The target is an Hpt domain-containing protein from an unclassified Edaphobacter. Its binding site is mostly helical, with leucines, a methionine and glycines lying among charged and polar residues. All structures and outcomes here are computed predictions, and none has been measured.

Target sequence: MTNYSMTPISQPDPEIFALLEDLWKRHLPVTRERLDLLQQAVQMAVAGSLDETKRDEAQTVAHKLAGNLGMFGYREAGEIAGEIEHHFKTLVPSAANELSTYMQRLLASLDGHI

The binder is a nanobody, which starts as: QVQLVETGGGSVQAGDSLTLSCAASERIDRAEFMGWYRQVPGKEREPVAALLWDDGKINYADSVEGRFTISRDNAKNTMYLRMSSLKPEDTAVYYCAALWPESPRNVDNYWGQGTQVTVSS

Predicted structure:
Amino acid sequence: MTNYSMTPISQPDPEIFALLEDLWKRHLPVTRERLDLLQQAVQMAVAGSLDETKRDEAQTVAHKLAGNLGMFGYREAGEIAGEIEHHFKTLVPSAANELSTYMQRLLASLDGHI
Amino acid sequence: QVQLVETGGGSVQAGDSLTLSCAASERIDRAEFMGWYRQVPGKEREPVAALLWDDGKINYADSVEGRFTISRDNAKNTMYLRMSSLKPEDTAVYYCAALWPESPRNVDNYWGQGTQVTVSS
Repeated sequence: MTNYSMTPISQPDPEIFALLEDLWKRHLPVTRERLDLLQQAVQMAVAGSLDETKRDEAQTVAHKLAGNLGMFGYREAGEIAGEIEHHFKTLVPSAANELSTYMQRLLASLDGHI
Repeated sequence: QVQLVETGGGSVQAGDSLTLSCAASERIDRAEFMGWYRQVPGKEREPVAALLWDDGKINYADSVEGRFTISRDNAKNTMYLRMSSLKPEDTAVYYCAALWPESPRNVDNYWGQGTQVTVSS
């Protein structure tokens, strides 16, 4: 039992804009669904089993997520989601590991907020 | 699908007023959120006024409270930002933004292209 996650009371300044907090909370289920879809697509890409239909879907979801996160003030997360979108757009075998790294960074950037 | 077009920007003097318009290509009474953001060169885009969905609540950034007023005209599919008592620090590109549901479980975000507001001393 280790608690590595302390309450982020200091100035994390949540990347979320305060005046949008209620809207963010309402849209959390959609955000979680999008993150789950991306994570599954990344796993398929790493396993070499991502087909074109799923790749296109993942690219679209990443695009929407990037814009959404930026709108709420999660600028870093939005930029990472944009990189994920670009990697899905031109996916090659060597990019699958890089895509996995970006996905881990995206989740870490939102830790404690989703 | 949804397009947002800002108009009304321009150059004015400190103390002046301006009203920005955001015309939408769809019914704005179906949006879950509409709001105004601004971006000062070299800084990140920030919200200044937000019209929230269910209760019609309006929130303003502290820096503009009392000076800016968000409103809407559903018949014209247009949201407005009336800016009064403008200050040089209000100089920015202003964007309207919205969240629109495409289906019960899919809500998308939209941005306008921005309109410049410049306030001189």

Mutations are always in the binder, and the residues they touch are the target's. Each step is compared with the current lead, the best design so far, and is carried forward only if it improves on it.

Step 1 combines Phe33→Tyr in the CDR1 loop with Leu99→Pro, Val107→Met and Asn109→Tyr in CDR3. Phe33 and Leu99 rest against Leu23 and Met71, Val107 against His27, and Asn109 against Gly67 and Met71. The predicted effect is strongly negative. The variant cannot be placed reliably on the target, so contacts cannot identify a cause.

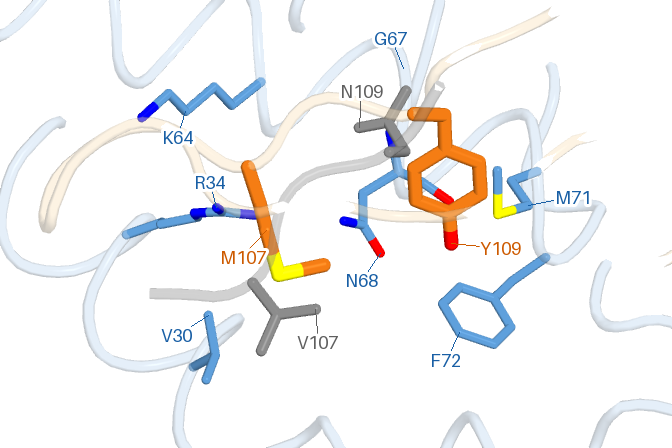
Asn109→Tyr and Val107→Met overlaid on the earlier pose near Arg34, Asn68 and Met71, with old side chains gray, new ones orange and target residues blue. The close-ups each come from a single predicted structure, whose polar contacts are dashed; some don't hold up in repeat predictions, and the text doesn't count them.

Step 2 makes Val107→Ile and Asn109→Ser, at the positions touching His27 and Gly67/Met71. The pair is computed to be favorable and becomes the current lead. Ile107 keeps valine's contacts, while Ser109 hydrogen-bonds with Asn68, and binder Arg105 gains a salt bridge to target Glu33. A smaller residue at 109 may let the loop settle against the helix, though neither mutation is tested alone.

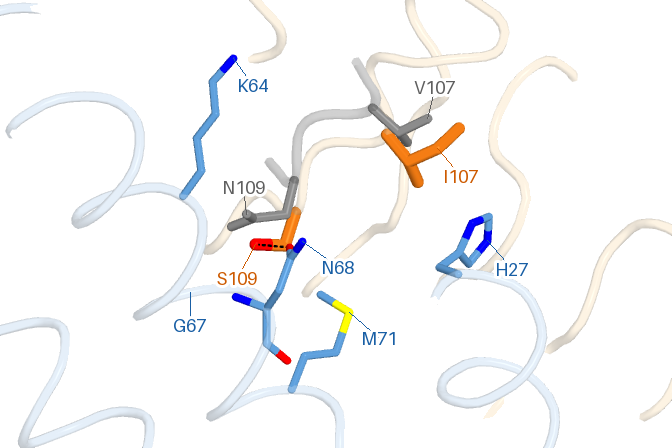
Asn109→Ser and Val107→Ile with target His27, Asn68 and Met71.

Step 3 introduces Ala50→Gln and Asp54→Tyr in CDR2, plus Ile107→Asn. Ala50 touches Ile16 and Leu19, Asp54 forms a salt bridge with Arg26, and Ile107 lies on His27 while its backbone bonds to Arg34. The predicted effect is negative. Gln50 and Tyr54 only graze the target, and Asn107 bonds to His63 instead. Lost nonpolar contact and lost charge pairing could both contribute.

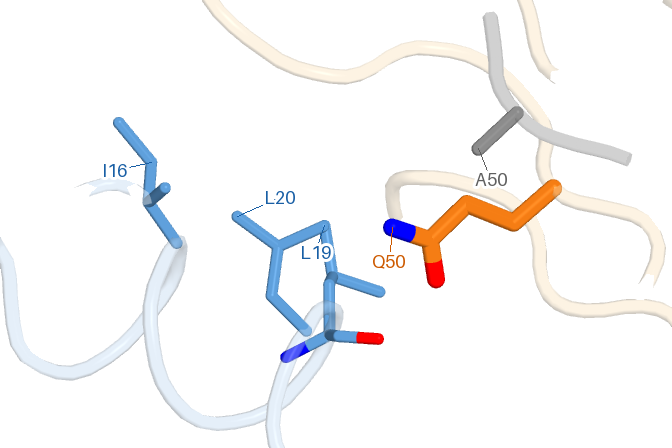
Ala50→Gln with target Ile16, Leu19 and Leu20.

Step 4 is Asn59→Arg, at a CDR2 position lying against Glu15 and Ile16. It is computed to be favorable and is kept. Arginine adds a salt bridge to Glu15 and reaches Leu19, so its long stem and positive tip appear to suit this partly oily, partly acidic patch.

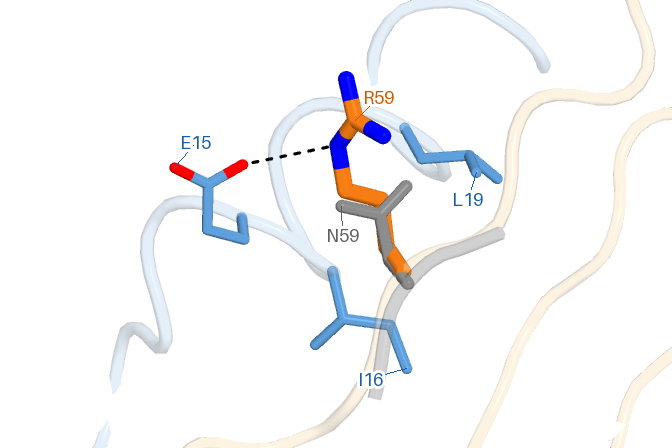
Asn59→Arg with target Glu15, Ile16 and Leu19.

Step 5 brings Glu32→Asn, Asp54→Gly, Lys57→Ile and Ile58→Thr across CDR1 and CDR2. Both acids pair with Arg26, and Glu32 also hydrogen-bonds to His27. Lys57 touches Leu19, while Ile58 has no lasting partner. The set is computed to be strongly unfavorable. None of the new residues holds a contact, and stripping both acids from Arg26 is a plausible cause.

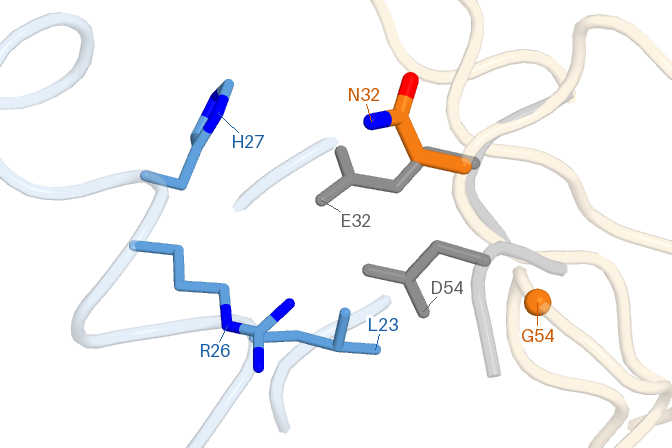
Glu32→Asn and Asp54→Gly with target Leu23, Arg26 and His27.

Step 6 tries Leu99→Ile, Asp108→Thr and Ser109→Gln. Leu99 sits among Leu23, Met71 and Phe72, Asp108 pairs with Arg34 and Lys64, and Ser109 bonds to Asn68. The predicted effect is strongly negative. Ile99 trades Phe72 for His27, Thr108 forms no salt bridge, and Gln109 meets Asn68 without bonding. The polar losses may explain much of this.

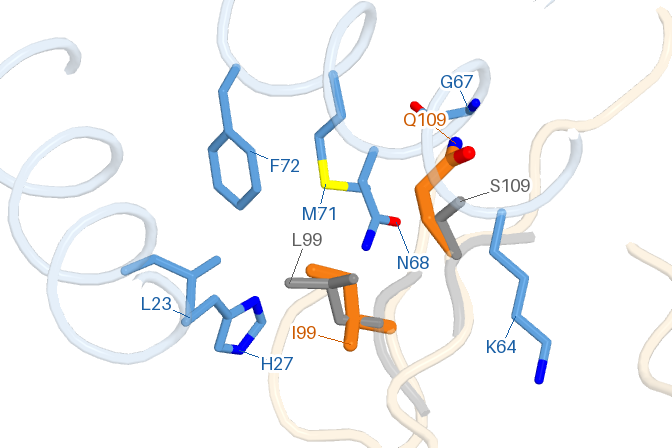
Ser109→Gln and Leu99→Ile with target Leu23, Asn68 and Met71.

Step 7 makes Asp54→Glu, Ile107→Leu, Asp108→Glu and Ser109→Tyr, replacing partners of Arg26, His27, Arg34/Lys64 and Asn68, respectively. Together they are computed to be highly unfavorable. Leu107 preserves its contacts, but Glu54 lets go of Arg26 and Glu108 of Arg34. Tyr109 extends to Phe72, and its bulk may displace the loop, since binder Leu99 loses Met71.

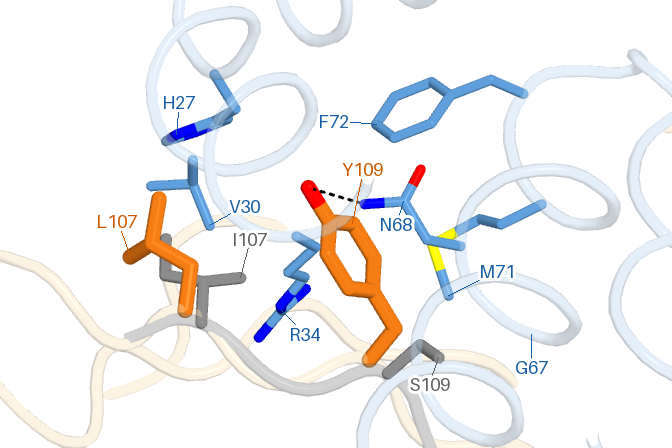
Ser109→Tyr and Ile107→Leu with target His27, Asn68 and Phe72.

Step 8 isolates Asp108→Glu, at the acid pairing with Arg34 and Lys64. The predicted effect is about neutral, and the current lead stands. Glutamate keeps both partners, suggesting that charge matters more here than length.

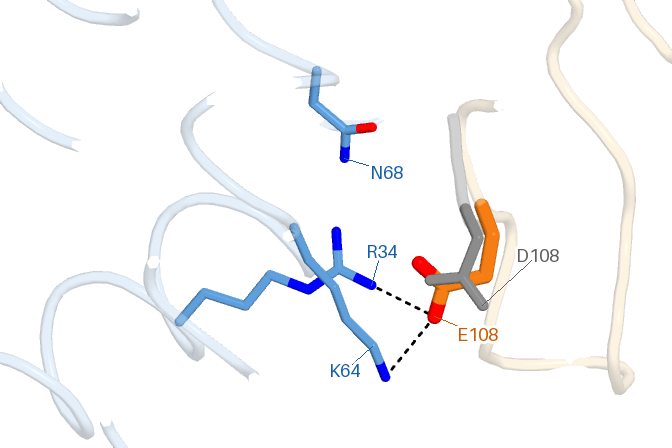
Asp108→Glu with target Arg34, Lys64 and Asn68.

Step 9 joins Pro101→Val and Ile107→Pro to Asp108→Glu. Pro101 has no stable contact, Ile107 engages His27 and Arg34, and Asp108 pairs as before. The predicted effect is positive, and all three enter the current lead. Pro107 nestles against His27, Val30 and Arg34 and adds a backbone hydrogen bond to Asn68. Val101 merely brushes His27, and Glu108 pairs only with Lys64. Proline may stiffen the loop in a fitting shape, although its share is not isolated.

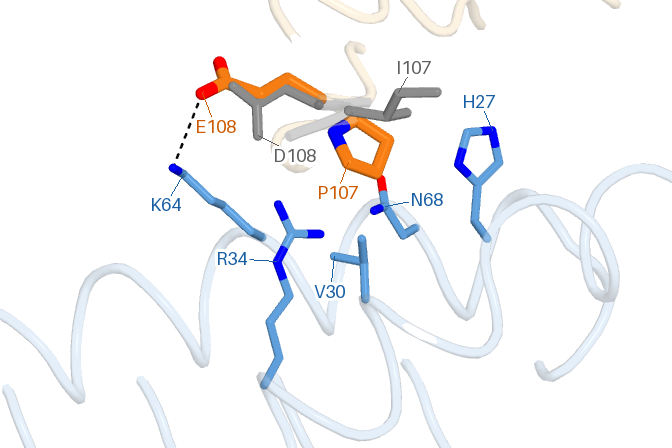
Ile107→Pro and Asp108→Glu with target His27, Val30, Arg34 and Lys64.

Step 10 tests Ala98→Thr, Leu99→Ile and Glu108→Thr. Ala98 skims Met71, Leu99 contacts Leu23, Met71 and Phe72, and Glu108 pairs with Lys64. The combination is computed to be unfavorable. Thr98 and Ile99 retain the old partners, but Thr108 gives up the salt bridge, and neighboring Pro107 and Ser109 lose hydrogen bonds. The missing charge is a likely contributor.

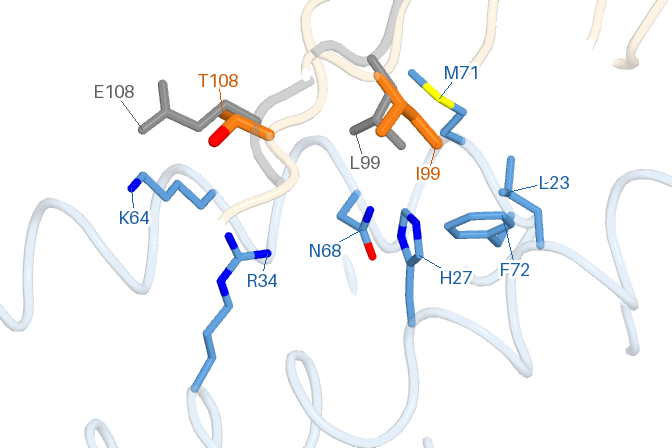
Leu99→Ile and Glu108→Thr with target Leu23, Lys64 and Met71.

Step 11 is Ser109→Asn, replacing a residue that hydrogen-bonds with Gly67 and Asn68. This return to the starting residue has a negative predicted effect. Asparagine keeps the bond to Gly67 but not those to Asn68, perhaps because it is too large to sit as closely.

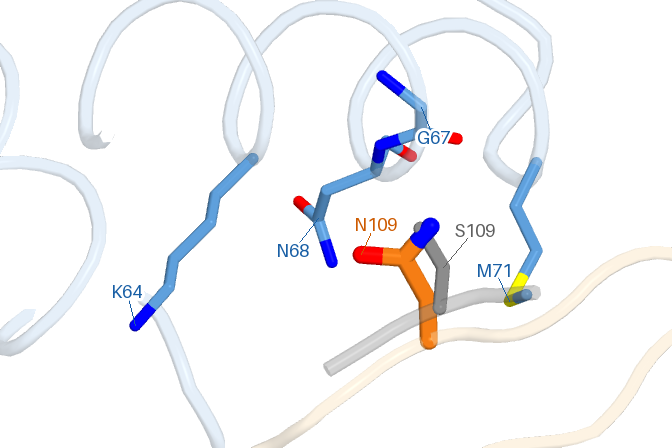
Ser109→Asn with target Gly67, Asn68 and Met71.

Step 12 makes Glu102→Tyr, at a CDR3 position with no persistent contact in the current lead. It is computed to be roughly neutral and is not kept. Tyrosine finds no partner either, which probably explains the indifference.

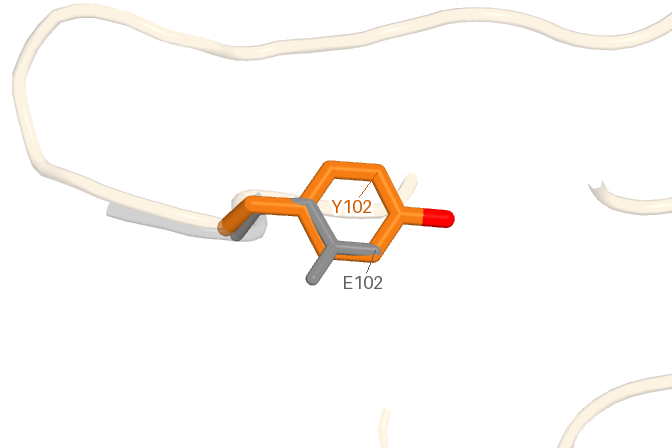
Glu102→Tyr, with no target residue near enough to draw.

Step 13 pairs Glu32→Leu with Leu99→Val. Both old residues touch Leu23, with Glu32 also engaging Arg26 and His27, and Leu99 reaching Met71 and Phe72. The predicted effect is sharply negative. Leu32 keeps only Leu23, and Val99 scarcely reaches the surface. Lost charge and a shorter nonpolar side chain may each be costly.

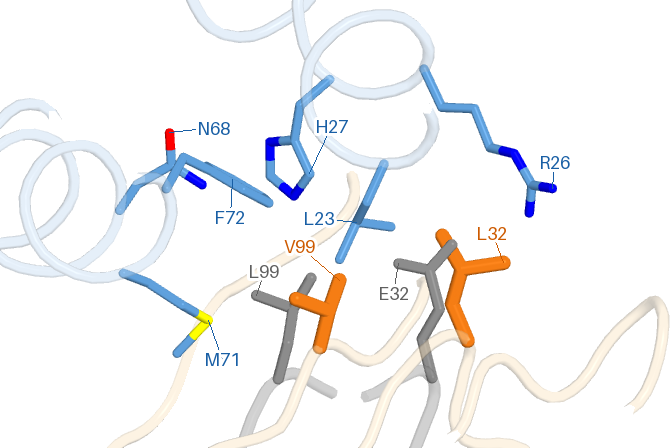
Leu99→Val and Glu32→Leu with target Leu23, Arg26, His27 and Met71.

Step 14 tries Arg59→Leu, where arginine spans Glu15, Ile16 and Leu19. It is computed to be unfavorable. Leucine touches the same residues but cannot form the Glu15 salt bridge, which supports a role for the positive charge.

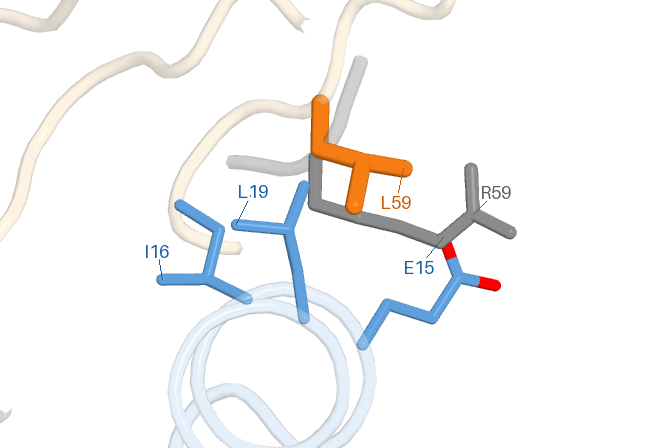
Arg59→Leu with target Glu15, Ile16 and Leu19.

Step 15 applies Glu108→Gln and Ser109→His to the partners of Lys64 and Gly67/Asn68. The predicted effect is strongly negative. Gln108 hardly meets Lys64, and His109 bonds to the Lys64 backbone instead of Asn68. Neutralizing 108 and enlarging 109 are both plausible causes.

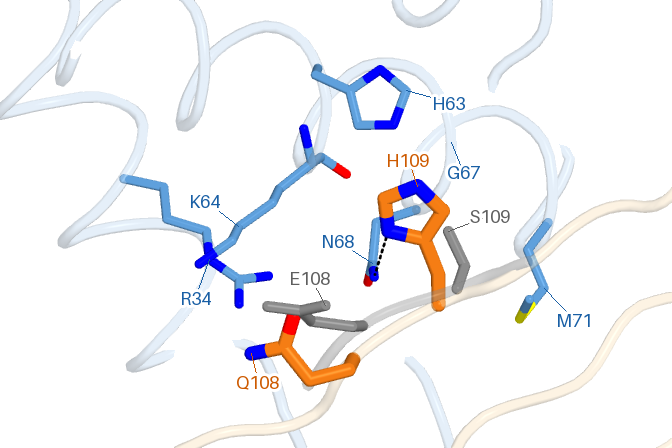
Ser109→His and Glu108→Gln with target Lys64, Gly67 and Asn68.

Step 16 combines Ala50→Gly, Arg59→Lys, Ser109→Met and Tyr110→Ser. Ala50 lies on Ile16 and Leu19, Arg59 pairs with Glu15, Ser109 bonds to Gly67 and Asn68, and Tyr110 grazes Met71. The set is computed to be very unfavorable. Lys59 preserves the salt bridge, but contact fades at 50 and 110, and Met109 makes no hydrogen bonds. Binder Pro107 also loses its bond to Asn68, again suggesting crowding at 109.

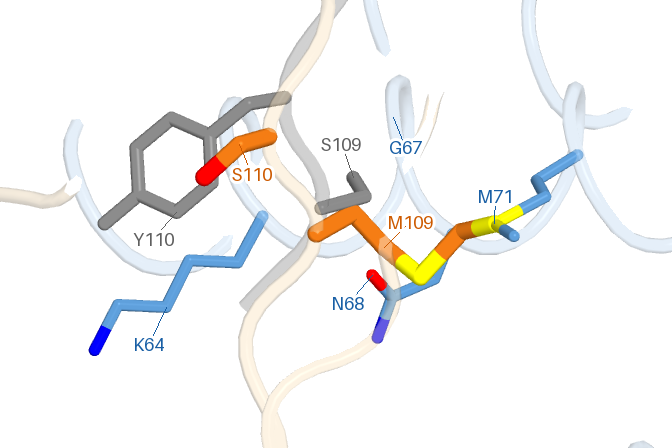
Ser109→Met and Tyr110→Ser with target Gly67, Asn68 and Met71.

Step 17 makes Asp29→Ser in CDR1, Trp53→Val in CDR2, and Glu102→Tyr and Ser109→Gly in CDR3. Only Ser109 has steady contacts, with Gly67, Asn68 and Met71. The predicted effect is positive, and all four are kept. Gly109 retains just a backbone hydrogen bond to Asn68, while binder Ala97 gains contact with Met71 and binder Trp111 with Gly67. Removing the side chain may allow a closer approach, though the other mutations could act indirectly.

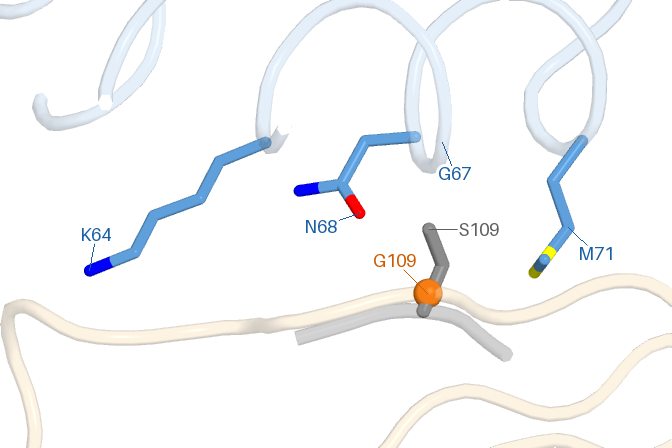
Ser109→Gly with target Gly67, Asn68 and Met71.

This design is the best overall, with a confidently modelled interface and a large predicted gain over the start. It carries Asp29→Ser, Trp53→Val, Asn59→Arg, Pro101→Val, Glu102→Tyr, Val107→Pro, Asp108→Glu and Asn109→Gly.

Final sequence: QVQLVETGGGSVQAGDSLTLSCAASERISRAEFMGWYRQVPGKEREPVAALLVDDGKIRYADSVEGRFTISRDNAKNTMYLRMSSLKPEDTAVYYCAALWVYSPRNPEGYWGQGTQVTVSS

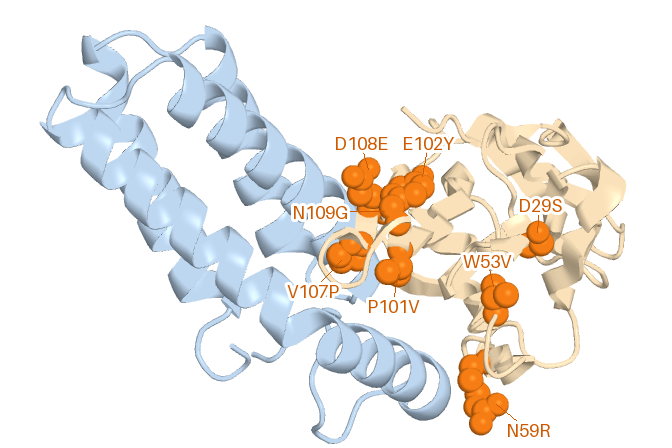
The final complex, with the target pale blue, the binder pale orange and side chains that differ from the start as orange spheres.

The predictions favor a binder that covers the target's nonpolar residues and matches the charges around them. Binder Phe33, Pro47, Ala50 and Leu99 cover the stretch from target Ile16 to Leu23. In the framework, Tyr37 and Trp111 meet target Met71 and Glu44 pairs with target Arg75, although these positions are never varied. The preferred charges are arginine at 59 for target Glu15, an acid at 108 for target Lys64, and probably acids at 32 and 54 near target Arg26.

In CDR3, the predictions favor proline at 107, lying against target His27, Val30 and Arg34, and serine or glycine at 109, beside target Asn68. They disfavor bulk at 109, removal of the paired charges, and replacement of Leu99 or Ala50. Single mutations directly support arginine at 59 and serine over asparagine at 109, while the other preferences are inferred from combined changes and are less certain.